Researcher: A tyrosine stands at the edge of a greasy patch between helices on our target, a protein-tyrosine-phosphatase from Schistosoma haematobium.

The target sequence is: MDEIIPGLWLGPMPFAENISVLKRNGIMSILTLDILPLDCNVFKGFNMKFLYLRDEPSQDLLEILEDALSFIDESIKNNSNILVHCAMGVSRSASVVIAYLMRRNHLSYEEAYNIVSTKRSIL

The starting nanobody is: QVQLVESGGGLVQAGGSLRLSCAASGITFDDYLMAWYRQDPGKQRALVARILFDFFIDYDDSVKGRFTISRDNAKNTVHLQMNSLKPEDTAVYYCNAKSLFKSVQYWGQGTQVTVSS

The predicted pose of the binder on its target:
Amino acid sequence: MDEIIPGLWLGPMPFAENISVLKRNGIMSILTLDILPLDCNVFKGFNMKFLYLRDEPSQDLLEILEDALSFIDESIKNNSNILVHCAMGVSRSASVVIAYLMRRNHLSYEEAYNIVSTKRSIL
Amino acid sequence: QVQLVESGGGLVQAGGSLRLSCAASGITFDDYLMAWYRQDPGKQRALVARILFDFFIDYDDSVKGRFTISRDNAKNTVHLQMNSLKPEDTAVYYCNAKSLFKSVQYWGQGTQVTVSS
């Protein structure tokens, strides 16, 4: 997992053995963009948000995006480092992080993409 | 003012191909989720394909493997490559742009696609 900007991390789905690494990096919040949530008993004590996201045209992608950006913003404002992840490759979680950088920092898509891709391959 | 202008529709025989294009003006194109919808008589518009940025793409199951959505951010255009066309693909096709950051969307005027057997 990689820190994209201070407090905002992008990476793969975490497992129980990753909990010590998450805590060592100050990560107290986890955003899951997947078909299944993380086990809340395994990740007890984390501030977790699950957003169901699949290749389904019926999903309101913009509503999902708004919910994701709000959770990231709230976590950072509350001094909680946050991991954003998905199990279906990196591109969905990376799209959320790119959109967050564009909205918060008023960056163009190209600028936000370059920040993310410098830290982590997303294609 | 914002405009979405579709082109590339028309009459084609079954098994043929068409390439739809949508030229966008008056928006910051990269800030928009771009999509193609279709409308059958008496029905609501239905999503055919959508593309976020250059890589987050969804297709309706009925067109997977036959249609390809793409966008050219330098030219402010979105395209729908329609291959292996069937008579049931006959509809009016609409370009749609939804803002990532504002509660606003725009529609083109539509382009007719007619697939003869």

How do they meet?

Modeller: That tyrosine is the target's Tyr109. The nanobody lays Phe53, Phe55 and Phe56 of CDR2 across the patch, with Phe101 of CDR3 alongside. Numbering is sequential along each chain, not an antibody scheme. All structures and binding effects here are model predictions, untested by experiment.

Researcher: What does Asp31Glu/Phe101Asn do? In the nanobody, Asp31 of CDR1 grazes target Met102, while Phe101 rests on target Met102 and Arg103.

Modeller: Predicted affinity falls sharply, and the variant has no reliable pose. Small, polar asparagine probably cannot cover the surface the ring does, though Glu31 may share the blame.

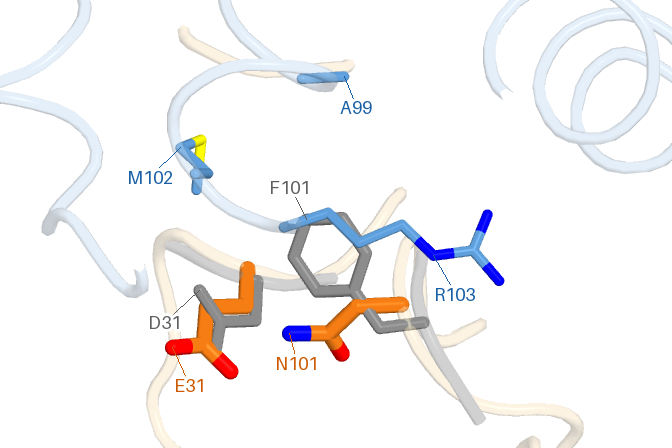
Asp31Glu/Phe101Asn overlaid on the parent pose near target Met102 and Arg103, with old side chains gray, new ones orange and target residues blue. In every panel, a dashed line is a polar contact in that particular model; the text counts only contacts that most of the models share.

Researcher: And Phe56His/Ser99Val? Phe56 lies against target Leu53, Leu61 and Arg92; Ser99 in CDR3 brushes target Leu62.

Modeller: Computed binding goes far down, leaving the contacts uncertain. Histidine keeps a ring but is more polar, which may suit the leucines poorly. Valine's effect is not separable.

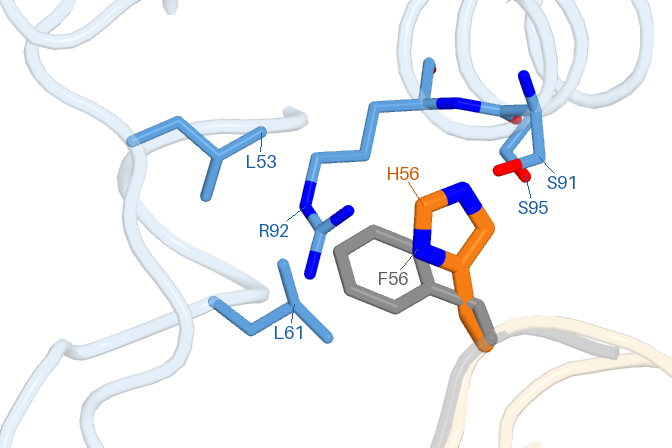
Phe56His overlaid on the parent pose near target Leu53, Leu61 and Arg92.

Researcher: What about Phe53Gly/Asp58Ser? Phe53 touches target Ser95, Ile98, Ala99, Met102 and Tyr109. Asp58, also in CDR2, sits near the like charge of target Asp55.

Modeller: It scores far below the parent sequence, without a convincing pose. Any relief of repulsion is plausibly outweighed by the hole glycine leaves in the hydrophobic core of the interface.

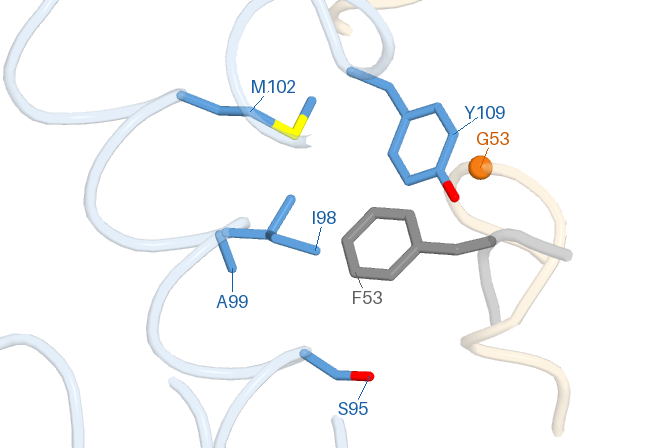
Phe53Gly near target Ile98, Met102 and Tyr109.

Researcher: Take Ser99Arg/Phe101Tyr, at the light contact with target Leu62 and the ring on target Met102 and Arg103.

Modeller: There is a large fall in predicted affinity, and no trustworthy placement. Arginine could crowd the loop, or tyrosine's hydroxyl could be buried without a partner; the pair cannot tell us which.

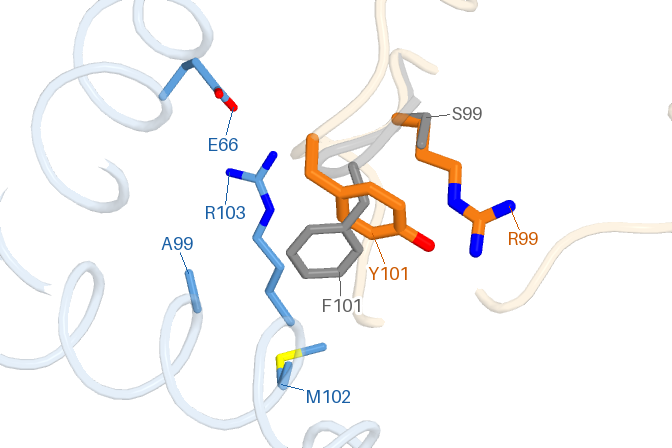
Ser99Arg/Phe101Tyr overlaid on the parent pose near target Glu66, Met102 and Arg103.

Researcher: How does Leu33His/Phe55Leu fare? Leu33 in CDR1 meets target Leu61 and Leu62, and Phe55 spans target Ser91, Ser95, Ile98, Tyr113 and Leu123.

Modeller: Computed binding drops steeply, and the pose becomes doubtful. Both mutations could weaken hydrophobic packing, one by adding polarity, the other by shrinking a broad ring.

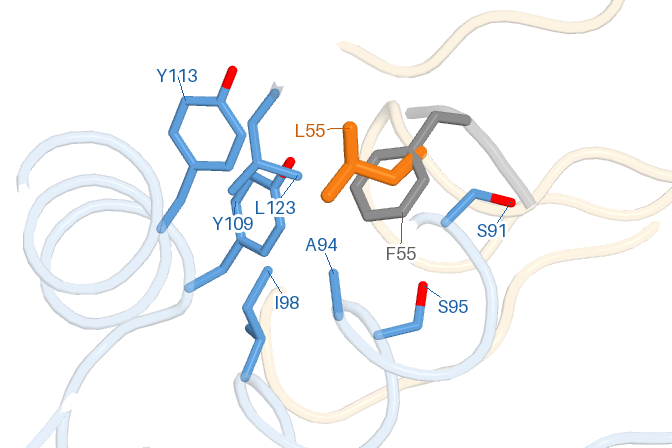
Phe55Leu near target Ile98, Tyr113 and Leu123.

Researcher: And Arg50Lys/Phe101Thr? Arg50 in CDR2 hydrogen-bonds to the backbone of target Glu56 and Gln59 and leans on target Pro57 and Leu61. Phe101 covers target Met102 and Arg103.

Modeller: This variant scores below the parent sequence and lacks a dependable pose. Threonine presumably covers too little of the methionine, but lysine's part is unknown.

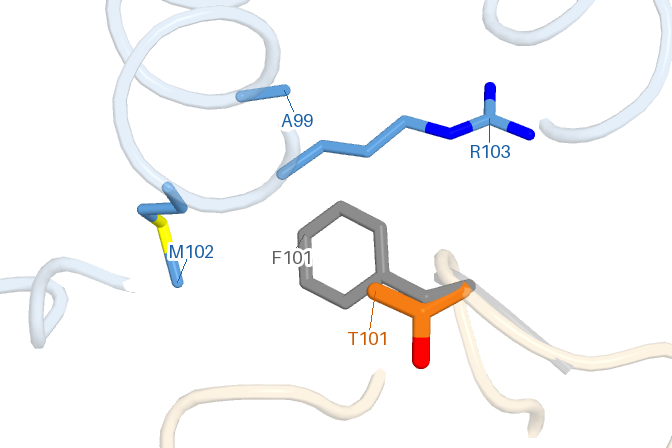
Phe101Thr overlaid on the parent pose near target Met102 and Arg103.

Researcher: Arg50Lys/Phe56Gly changes the same arginine, along with the ring against target Leu53, Leu61 and Arg92. What happens?

Modeller: Predicted affinity falls a long way, with no clear binding mode. Removing the ring is a likely cause, although lysine again comes with a second mutation.

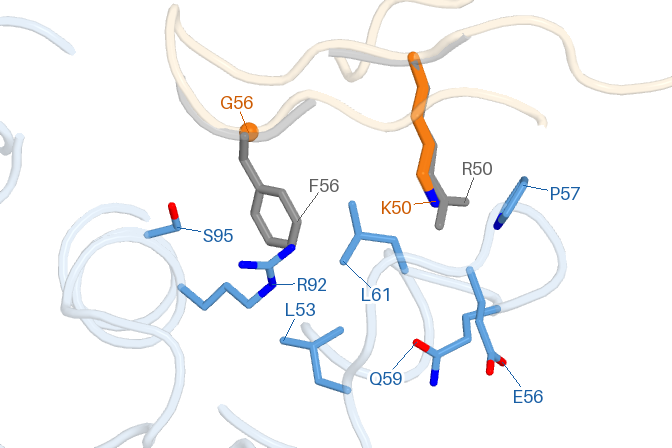
Arg50Lys/Phe56Gly overlaid on the parent pose near target Glu56, Leu61 and Arg92.

Researcher: What about Leu100Glu? This CDR3 leucine only skims target Leu62 and Leu65.

Modeller: The variant scores far below the parent sequence and cannot be placed with confidence. Even a light contact can be selective: glutamate would bring a charge beside two leucines, with the target's acidic Asp60 and Glu63 nearby.

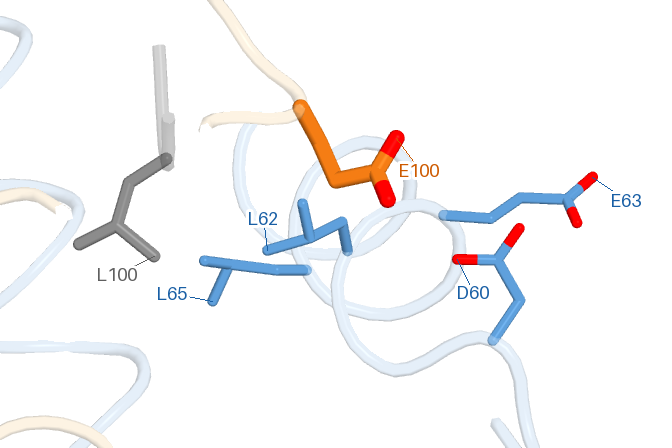
Leu100Glu overlaid on the parent pose near target Asp60, Leu62, Glu63 and Leu65.

Researcher: And Phe56Leu alone, facing target Leu53, Leu61 and Arg92?

Modeller: Computed binding goes down heavily, and the pose is unreliable. This single mutation suggests that hydrophobicity is not enough here. The size and flat face of phenylalanine seem to matter, consistent with the histidine and glycine variants.

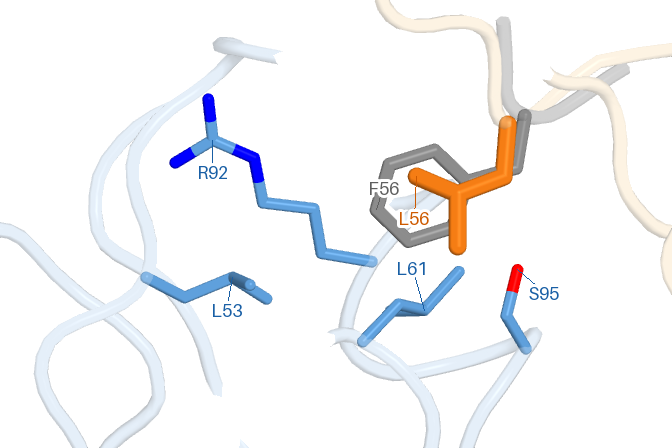
Phe56Leu near target Leu53, Leu61 and Arg92.

Researcher: Consider Phe53Asp/Asp58Arg, at the ring among target Ile98, Met102 and Tyr109 and the acid near target Asp55.

Modeller: Predicted affinity falls greatly, and no firm pose emerges. Arginine might attract target Asp55, but burying aspartate in a nonpolar patch probably costs much more.

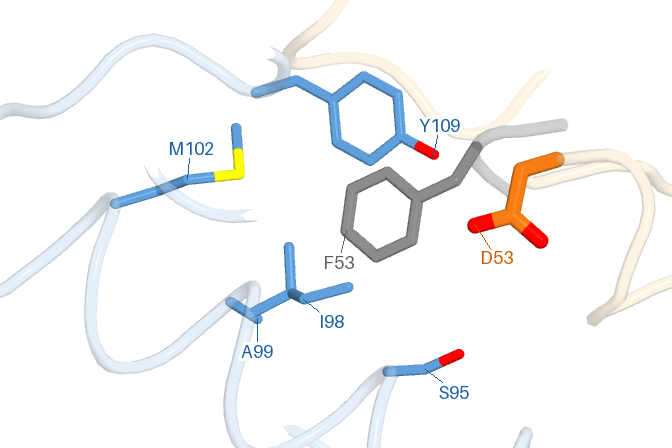
Phe53Asp overlaid on the parent pose near target Ile98, Met102 and Tyr109.

Researcher: What does Ser99Ala/Leu100Ile do? Both residues graze target Leu62, and Leu100 also reaches target Leu65.

Modeller: Computed binding goes up, so this variant becomes the parent sequence. The same light contacts persist and do not explain the gain. These nonpolar side chains may settle the loop better, but neither can be credited alone.

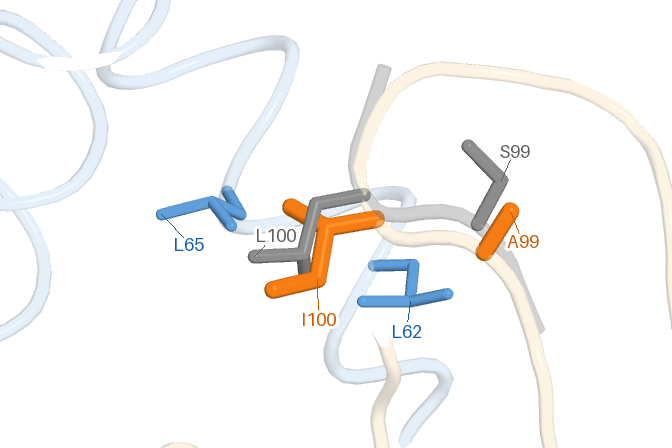
Ser99Ala/Leu100Ile near target Leu62 and Leu65.

Researcher: And Leu52Phe/Ile100Asn? Leu52 in CDR2 presses on target Leu61, while Ile100 skims target Leu62 and Leu65.

Modeller: It scores far below the new parent sequence, with its placement in doubt. Phenylalanine may be too bulky at 52, and asparagine, like glutamate earlier, may be too polar at 100.

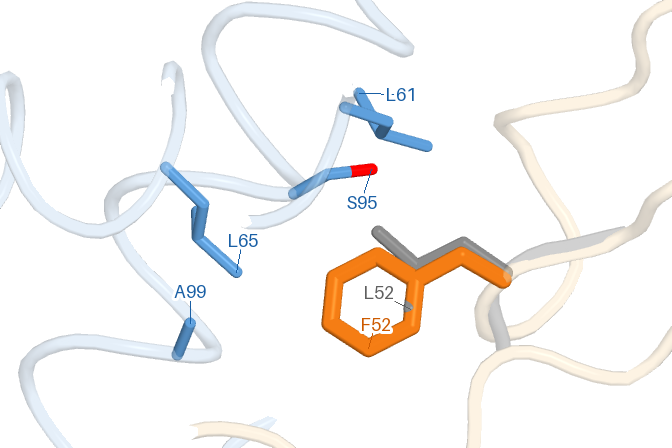
Leu52Phe overlaid on the parent pose near target Leu61, Leu65 and Ala99.

Researcher: How about Lys98Val, where the CDR3 lysine lies along target Leu62?

Modeller: Predicted affinity falls. Valine still sits against that leucine, so the contacts offer little explanation. Lysine's reach or charge may help beside this acidic stretch of the target.

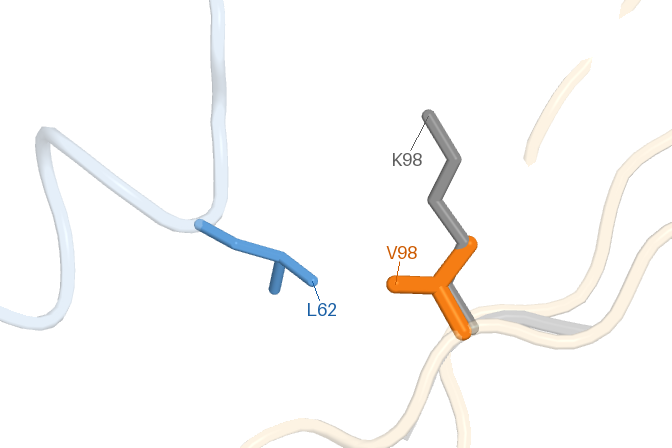
Lys98Val beside target Leu62.

Researcher: And Asp30Ser/Ile57Val? Asp30 in CDR1 rests on target Tyr109; Ile57 in CDR2 makes no lasting contact.

Modeller: The variant scores above the parent sequence, and both mutations carry forward. Ser30 keeps the tyrosine contact, and Val57 stays clear of the target. Removing a negative charge near target Glu110 may help, though valine could contribute indirectly.

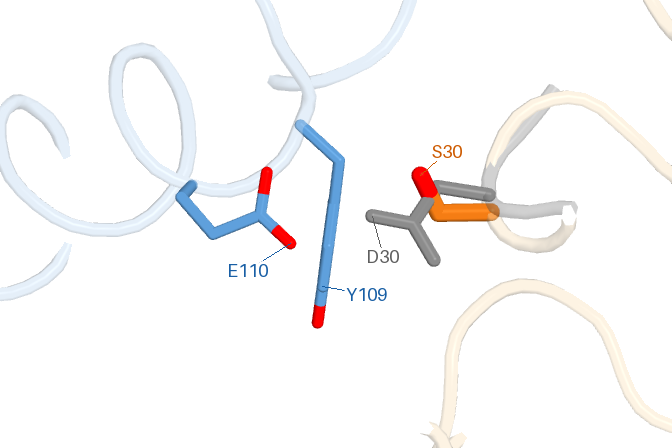
Asp30Ser near target Tyr109 and Glu110.

Researcher: What about Arg50Gly? The arginine has those backbone hydrogen bonds to target Glu56 and Gln59, plus contacts with target Pro57 and Leu61.

Modeller: Predicted affinity rises, making this the parent sequence. Gly50 only brushes target Gln59, but its neighbours adjust. Nanobody Leu33 gains target Ser58 and Gln59, and framework Leu47 trades target Pro57 for Glu56. Nanobody Leu52 loses target Leu61, and Phe53 loses target Ala99. Removing the long side chain apparently lets this stretch of target nestle closer, repaying the lost hydrogen bonds. Lysine would not have freed that space.

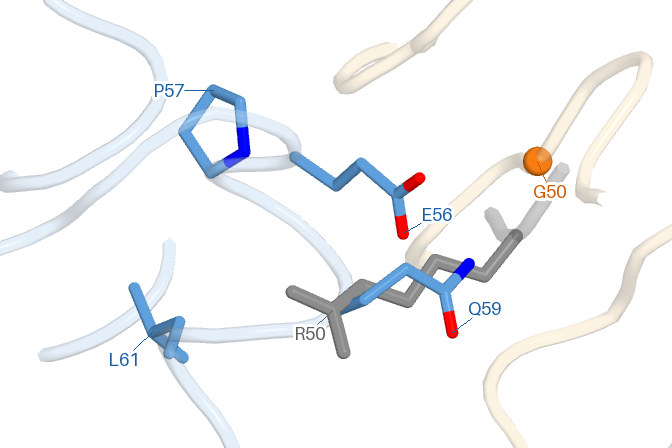
Arg50Gly near target Glu56, Pro57, Gln59 and Leu61.

Researcher: And Asp31Tyr, at the glancing contact with target Met102?

Modeller: Computed binding goes down sharply, and the pose is no longer credible. The old contact does not account for so large a loss. Perhaps the position has little room, which would also fit the earlier glutamate variant.

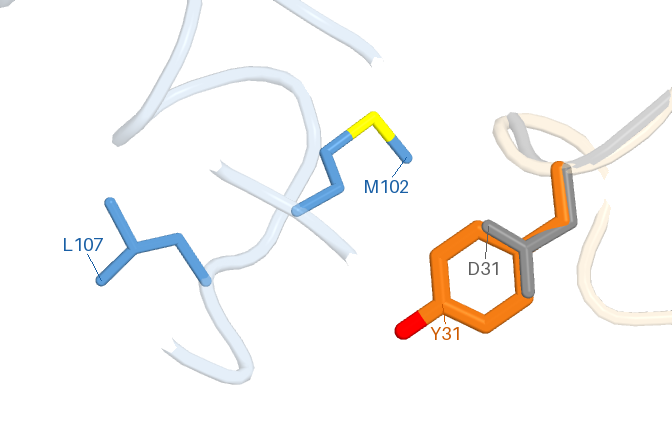
Asp31Tyr overlaid on the parent pose near target Met102 and Leu107.

Researcher: Which design comes out best overall?

Modeller: The one carrying Asp30Ser/Arg50Gly/Ile57Val/Ser99Ala/Leu100Ile. It scores far above the starting nanobody, with a confidently predicted interface.

Its sequence is: QVQLVESGGGLVQAGGSLRLSCAASGITFSDYLMAWYRQDPGKQRALVAGILFDFFVDYDDSVKGRFTISRDNAKNTVHLQMNSLKPEDTAVYYCNAKAIFKSVQYWGQGTQVTVSS

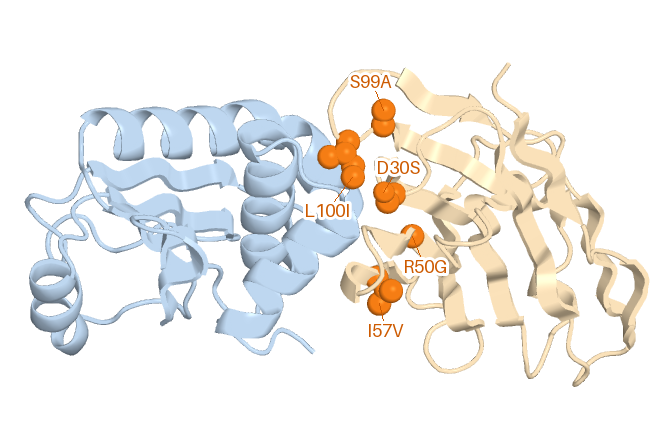
The whole final complex, target pale blue and nanobody pale orange, with side chains that differ from the start as orange spheres.

Researcher: So what does this target want from a binder?

Modeller: The predictions favor four phenylalanines. In the final model, nanobody Phe53 covers target Ile98, Met102 and Tyr109; Phe55 reaches target Tyr113, Ile122 and Leu123; Phe56 meets target Pro57, Ser58, Ser91 and Arg92; and Phe101 lies on target Leu65, Ala99, Met102 and Arg103. Only Phe56 is changed alone, so the evidence is firmest there.

Around them, nanobody Asp54 hydrogen-bonds to target Tyr109, Asp58 to target Ser58, and Lys98 to target Gln59, while Leu33 and Leu47 add packing. The predictions also favor glycine at nanobody position 50 and, as pairs, Ala99 with Ile100 and Ser30 with Val57. They argue against shrinking the rings or making them polar, shortening Lys98 to valine, adding bulk at 31, or putting an acidic side chain at 100.